Researcher: The target is a DUF2604 domain-containing protein from Brevundimonas: MSPQKPDDPSKGPKDKPPNKITITVIYNGAPMPLEVSVNQALQAVLQDALQLFGIGAGPLLFNEAGQELALNQSVKDAGLVEGSRVLLRPRAVAGGVPCG

The starting minibinder is: SAPLRRAARLFRRFLQNAYNEEQQEQGGAGAREKRRYRMARVFRYIEILEELMLMERRRRALRALRRLRRIARRGASIKRIMRADDRIMRILA

Modeller: Every structure and outcome here is a model's prediction, plausible but unchecked by measurement.

Researcher: What does the first trial, R36Q/L52Y in the binder, do?

Modeller: It is strongly disfavored by the calculation. Binder L52, on helix 2, rests against target P31, while R36 has no steady partner. The variant cannot be placed reliably. Tyrosine may be too bulky beside that proline, though the two replacements cannot be separated.

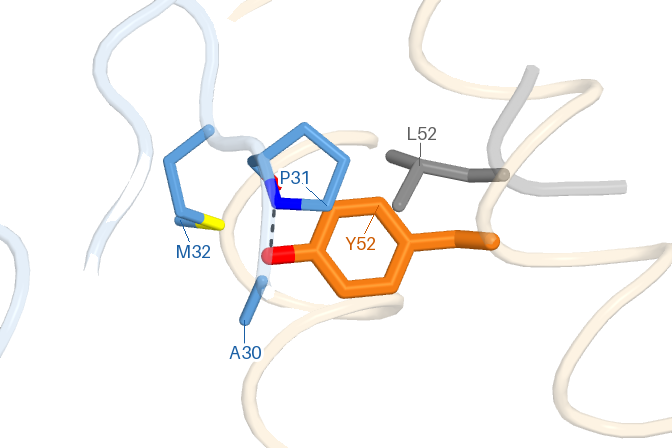
L52Y near target A30, P31 and M32, with the old side chain gray, the new one orange and target residues blue. Each close-up shows one of several predicted models, with close polar atoms joined by dashes; the text goes by what most predictions agree on, which may be fewer bonds.

Researcher: And R41Y?

Modeller: The calculation heavily disfavors it. Binder R41, on helix 2, hydrogen-bonds to target T22 and forms a salt bridge with target E35. Tyrosine lacks the positive charge, which probably explains why no dependable complex emerges.

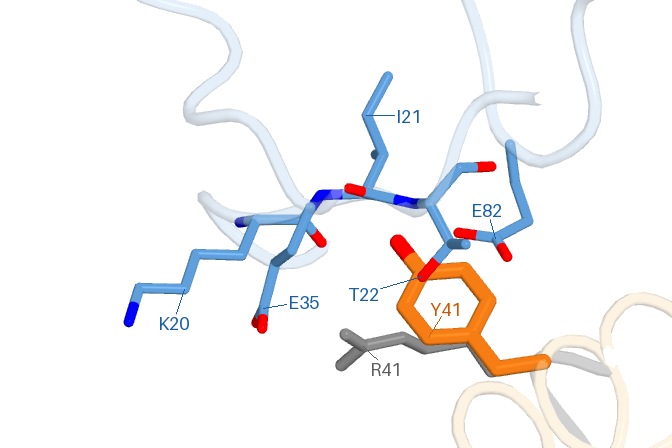
R41Y on the earlier pose, near target T22 and E35.

Researcher: What about R41L/I48K?

Modeller: It too is strongly disfavored, with no settled binding mode. Leucine can make neither of R41's polar bonds, and lysine brings a charge where binder I48 nestles against target T24, P31, M32 and P33. Either could be costly.

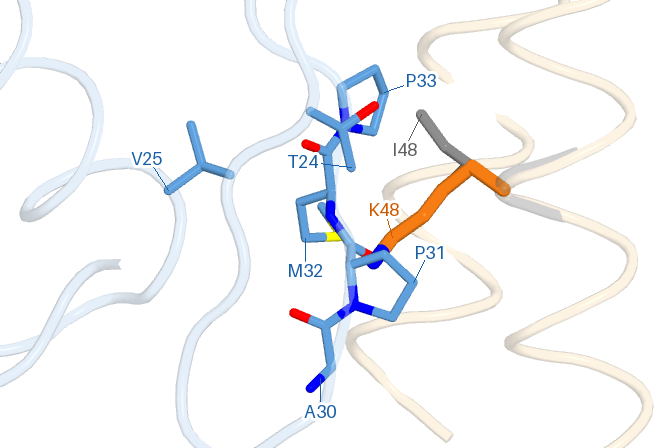
I48K on the earlier pose, near target T24 and P31 to P33.

Researcher: How does L10F/Y45F fare?

Modeller: The pair is disfavored by a wide margin. Binder L10 on helix 1 and Y45 on helix 2 both touch target P33, and the variant's placement is uncertain. Added bulk at 10 or the missing hydroxyl at 45 might be responsible.

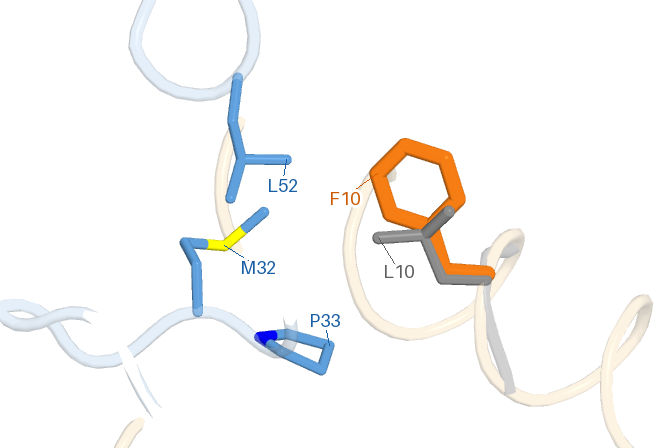
L10F on the earlier pose, near target M32, P33 and L52.

Researcher: What happens with I48T?

Modeller: The calculation strongly disfavors it. Threonine is branched like isoleucine but smaller and more polar. In this design it may offer too little nonpolar surface to target P31 through P33, and the docking becomes unreliable.

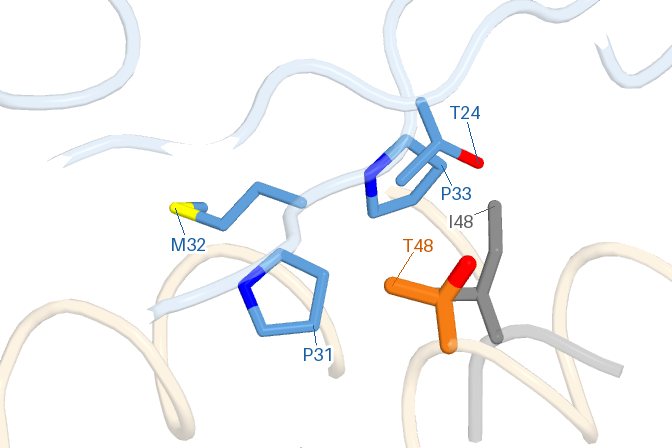
I48T near target T24 and P31 to P33.

Researcher: And P3A/R44D?

Modeller: This is heavily disfavored, leaving no trustworthy arrangement. Binder P3 only grazes target M32, and binder R44 leans on the target's loop at G83. Aspartate could be repelled by neighboring target E82, but its effect is not isolated.

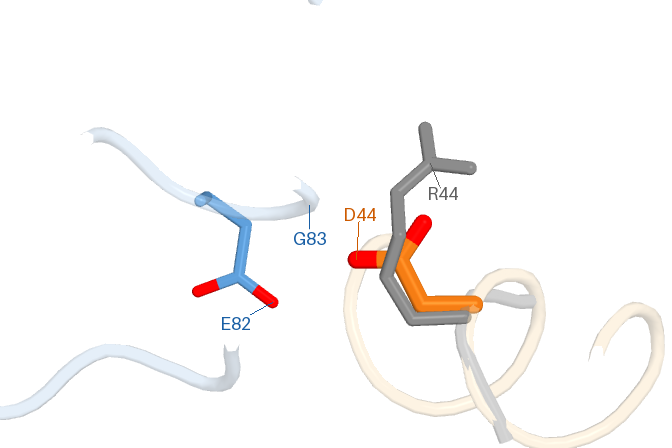
R44D on the earlier pose, near target E82 and G83.

Researcher: What does R6Q do?

Modeller: It is favored by the calculation and becomes the incumbent. Binder R6, on helix 1, lay against target M32 and L52. Glutamine keeps the M32 contact and hydrogen-bonds to the backbone of target L52. A shorter, neutral side chain plausibly suits these nonpolar neighbors better.

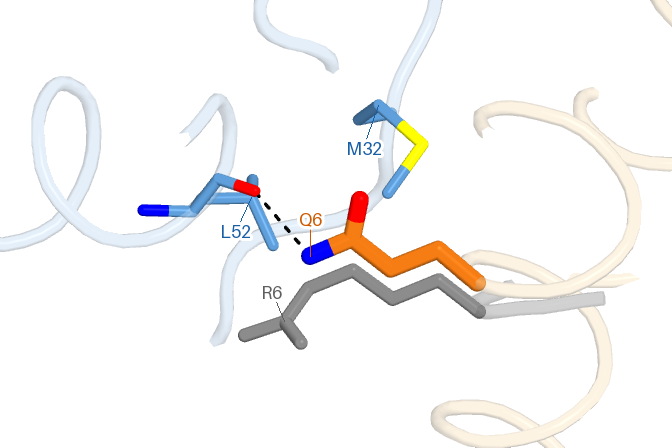
R6Q near target M32 and L52.

Researcher: How does Y37L/R41Y compare with that incumbent?

Modeller: It is strongly disfavored. Binder Y37, on helix 2, touches target P18 and hydrogen-bonds to the backbone of target K20 and I21, which leucine's side chain cannot do. The variant finds no clear position, but R41Y already did that alone, so we learn little about leucine.

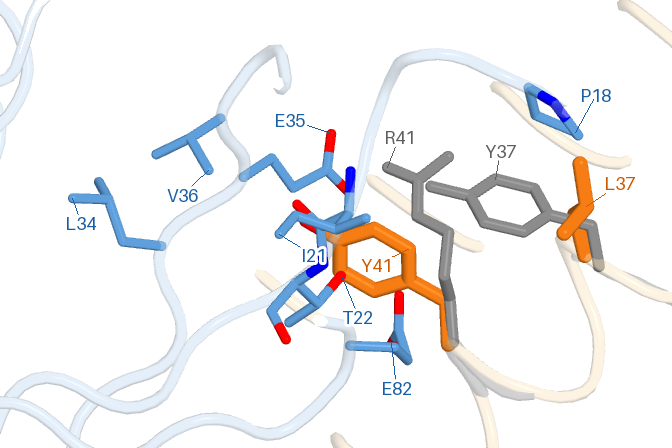
Y37L/R41Y on the earlier pose, near target P18, I21, T22 and E35.

Researcher: What about L10A/F14Y?

Modeller: The calculation disfavors it by a large margin, and the fit is left unresolved. Alanine may be too short to reach target P33 as L10 does. Binder F14 only brushes target E35, so its contacts say little about the added hydroxyl.

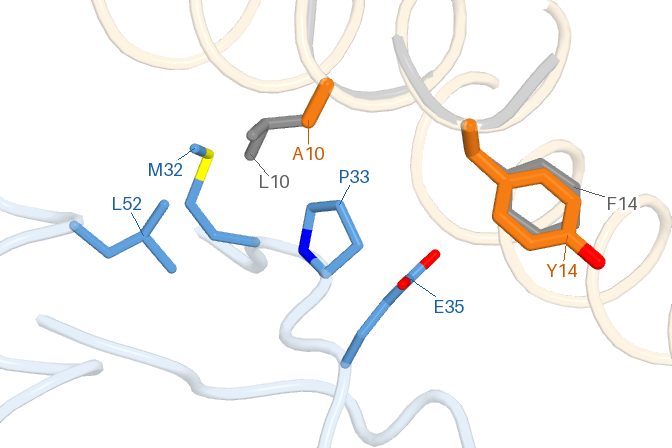
L10A/F14Y on the earlier pose, near target P33 and E35.

Researcher: And A7L/L10E?

Modeller: Those replacements are heavily disfavored. Binder A7 sits against target M32, where leucine may crowd, while glutamate at 10 puts a charge beside target P33. No credible complex is predicted, and either could be the cause.

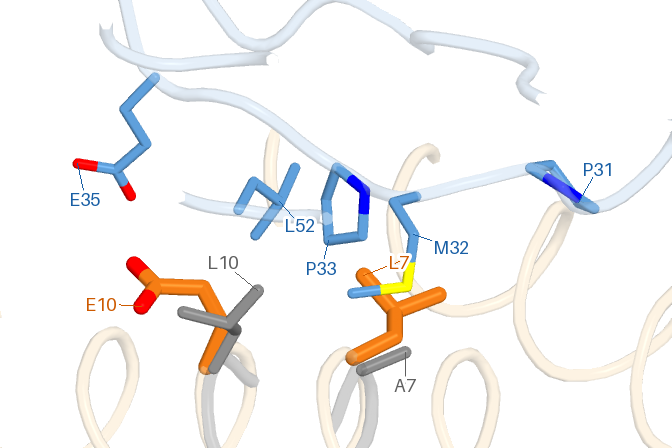
A7L/L10E on the earlier pose, near target M32 and P33.

Researcher: What comes of P3L/I48T?

Modeller: The calculation favors it, making it the new incumbent. Binder position 3 trades proline's contact with target A30 for leucine's with M32 and F53. T48 still meets target P31 through P33 but loses T24. Binder R41 also settles against target E35, and M55 against A30. Since I48T alone was strongly disfavored, its effect seems to depend on context: leucine's nonpolar contacts, the inherited Q6, or both may compensate.

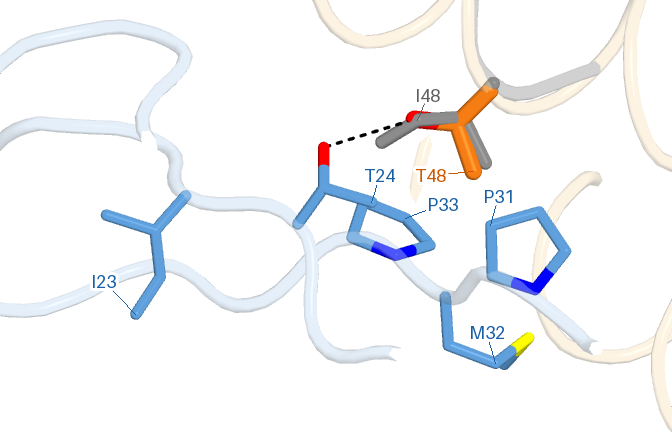
I48T near target T24 and P31 to P33.

Researcher: How about Y37D/T48A?

Modeller: It is strongly disfavored, with no convincing placement. Aspartate removes the ring resting on target P18, and alanine shrinks the side chain covering target P31 through P33. Lost contact surface at either site could account for it.

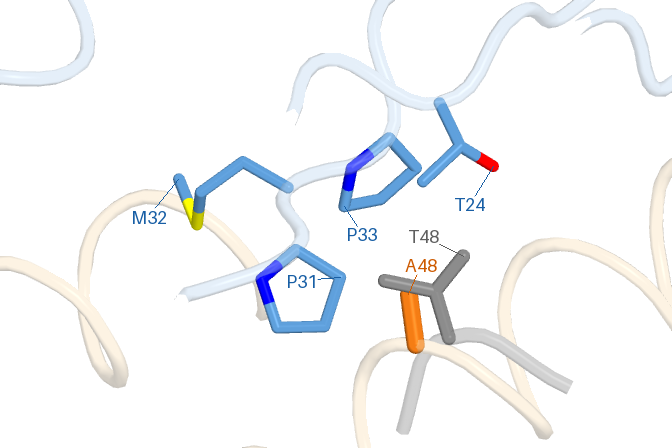
T48A near target T24 and P31 to P33.

Researcher: And Y37H/R44T?

Modeller: This pair is strongly favored by the calculation and takes over as incumbent. Histidine keeps a ring against target P18. Binder R44 touched target T22, E82 and G83; threonine retains T22 and G83 and hydrogen-bonds to E82. Binder R41 gains contacts with target K20 and I21. The smaller side chains may let helix 2 sit closer, though neither can take sole credit.

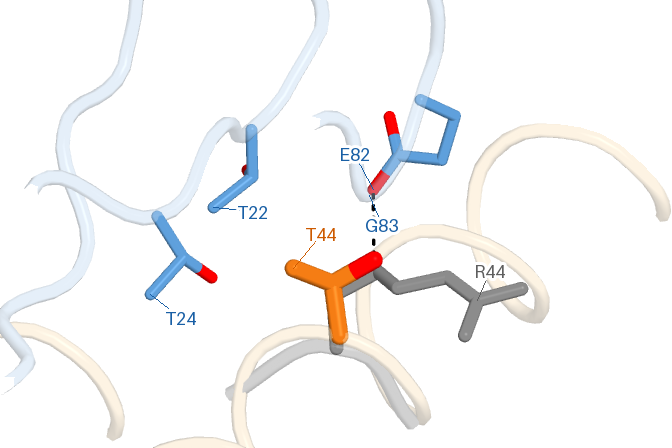
R44T near target T22, E82 and G83.

Researcher: What does L3I/L52F do?

Modeller: It is heavily disfavored, and the binder's position becomes uncertain. Binder L3 fits against target M32 and F53, and binder L52 against target P31. Both replacements stay hydrophobic, so shape may matter: isoleucine branches nearer the backbone, and phenylalanine is bulkier.

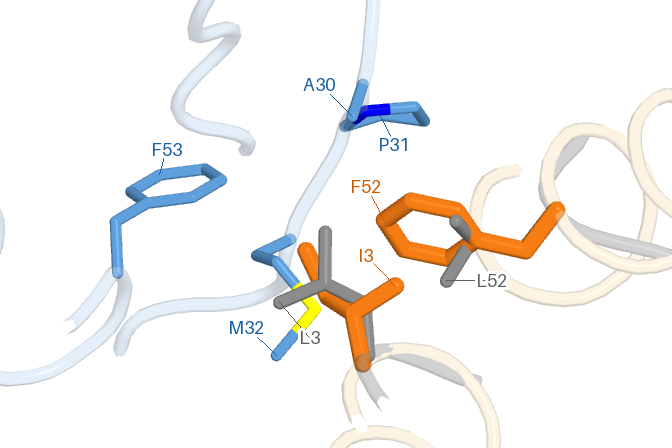
L3I/L52F on the earlier pose, near target P31, M32 and F53.

Researcher: What about Q6P/T44R?

Modeller: The calculation strongly disfavors it. Proline hardly reaches target M32, loses the bond to target L52 and may distort helix 1. Arginine touches target T22, E82 and G83 without threonine's hydrogen bond. Binder A7 loses target P33, and R41 loses K20 and I21. New contacts from binder L3, L10 and Y45 to target A30, P33 and E35, respectively, apparently do not compensate.

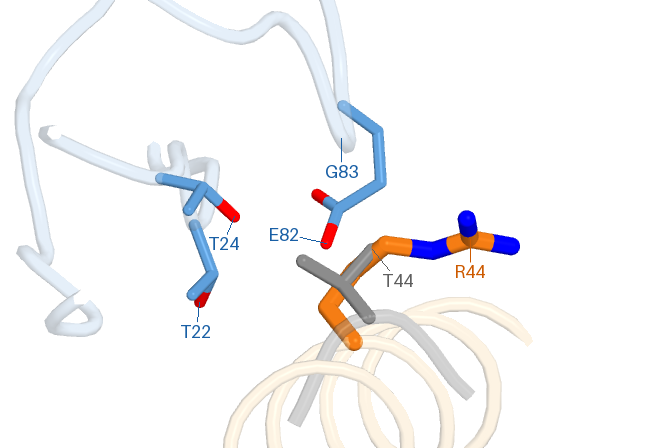
T44R near target T22, E82 and G83.

Researcher: And Q6I?

Modeller: The calculation is essentially indifferent, so the incumbent stays. Isoleucine keeps the contact with target M32 but drops the hydrogen bond to target L52. That bond therefore seems dispensable, or offset by better nonpolar packing.

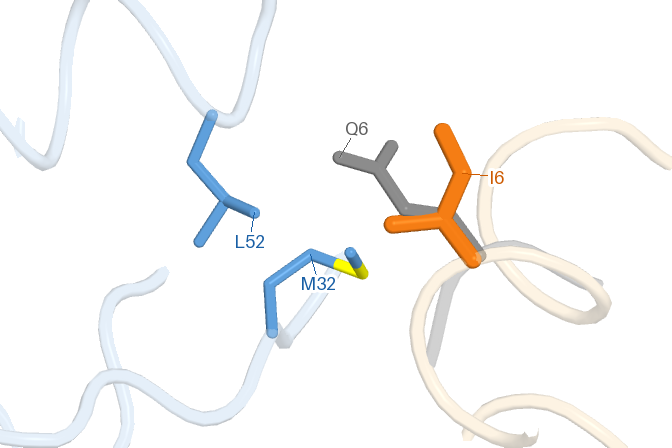
Q6I near target M32 and L52.

Researcher: Which design is best overall?

Modeller: The one carrying P3L/R6Q/Y37H/R44T/I48T, which is strongly favored over the start and has a confidently predicted interface: SALLRQAARLFRRFLQNAYNEEQQEQGGAGAREKRRHRMARVFTYIETLEELMLMERRRRALRALRRLRRIARRGASIKRIMRADDRIMRILA

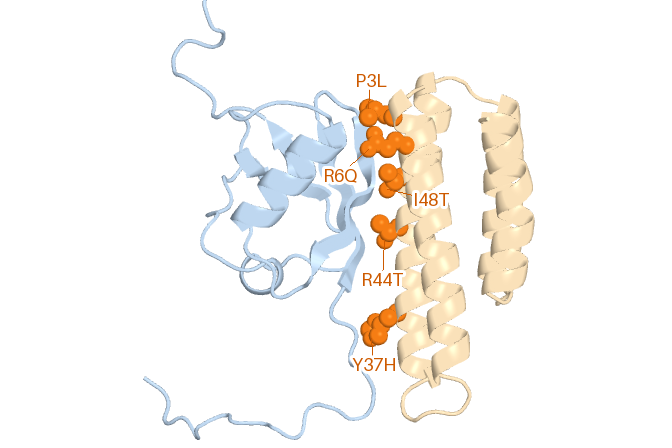
The final complex, with the target pale blue, the binder pale orange and side chains that differ from the start as orange spheres.

Researcher: What does this target want from a binder?

Modeller: The predictions favor closely fitted cover for the target's nonpolar stretch from A30 to P33, supplied by binder L3, A7, Y45, T48, L52 and M55. In the final model, T48 also hydrogen-bonds to target T24, although threonine was favored there only alongside L3 and Q6. Binder position 6 suits an uncharged side chain that reaches target M32, either glutamine or isoleucine.

On the polar side, they favor arginine at binder 41 for target T22 and E35, and threonine at 44 for target E82, paired with histidine at 37 against target P18. Binder E51 forms a salt bridge with target R85, though it was never varied.

The clearest thing to avoid is losing R41. With less certainty, because they came in pairs, the predictions also argue against aromatics at binder 52, replacing L10, proline at 6, aspartate at 37 or 44, and new charges facing target P31 through P33.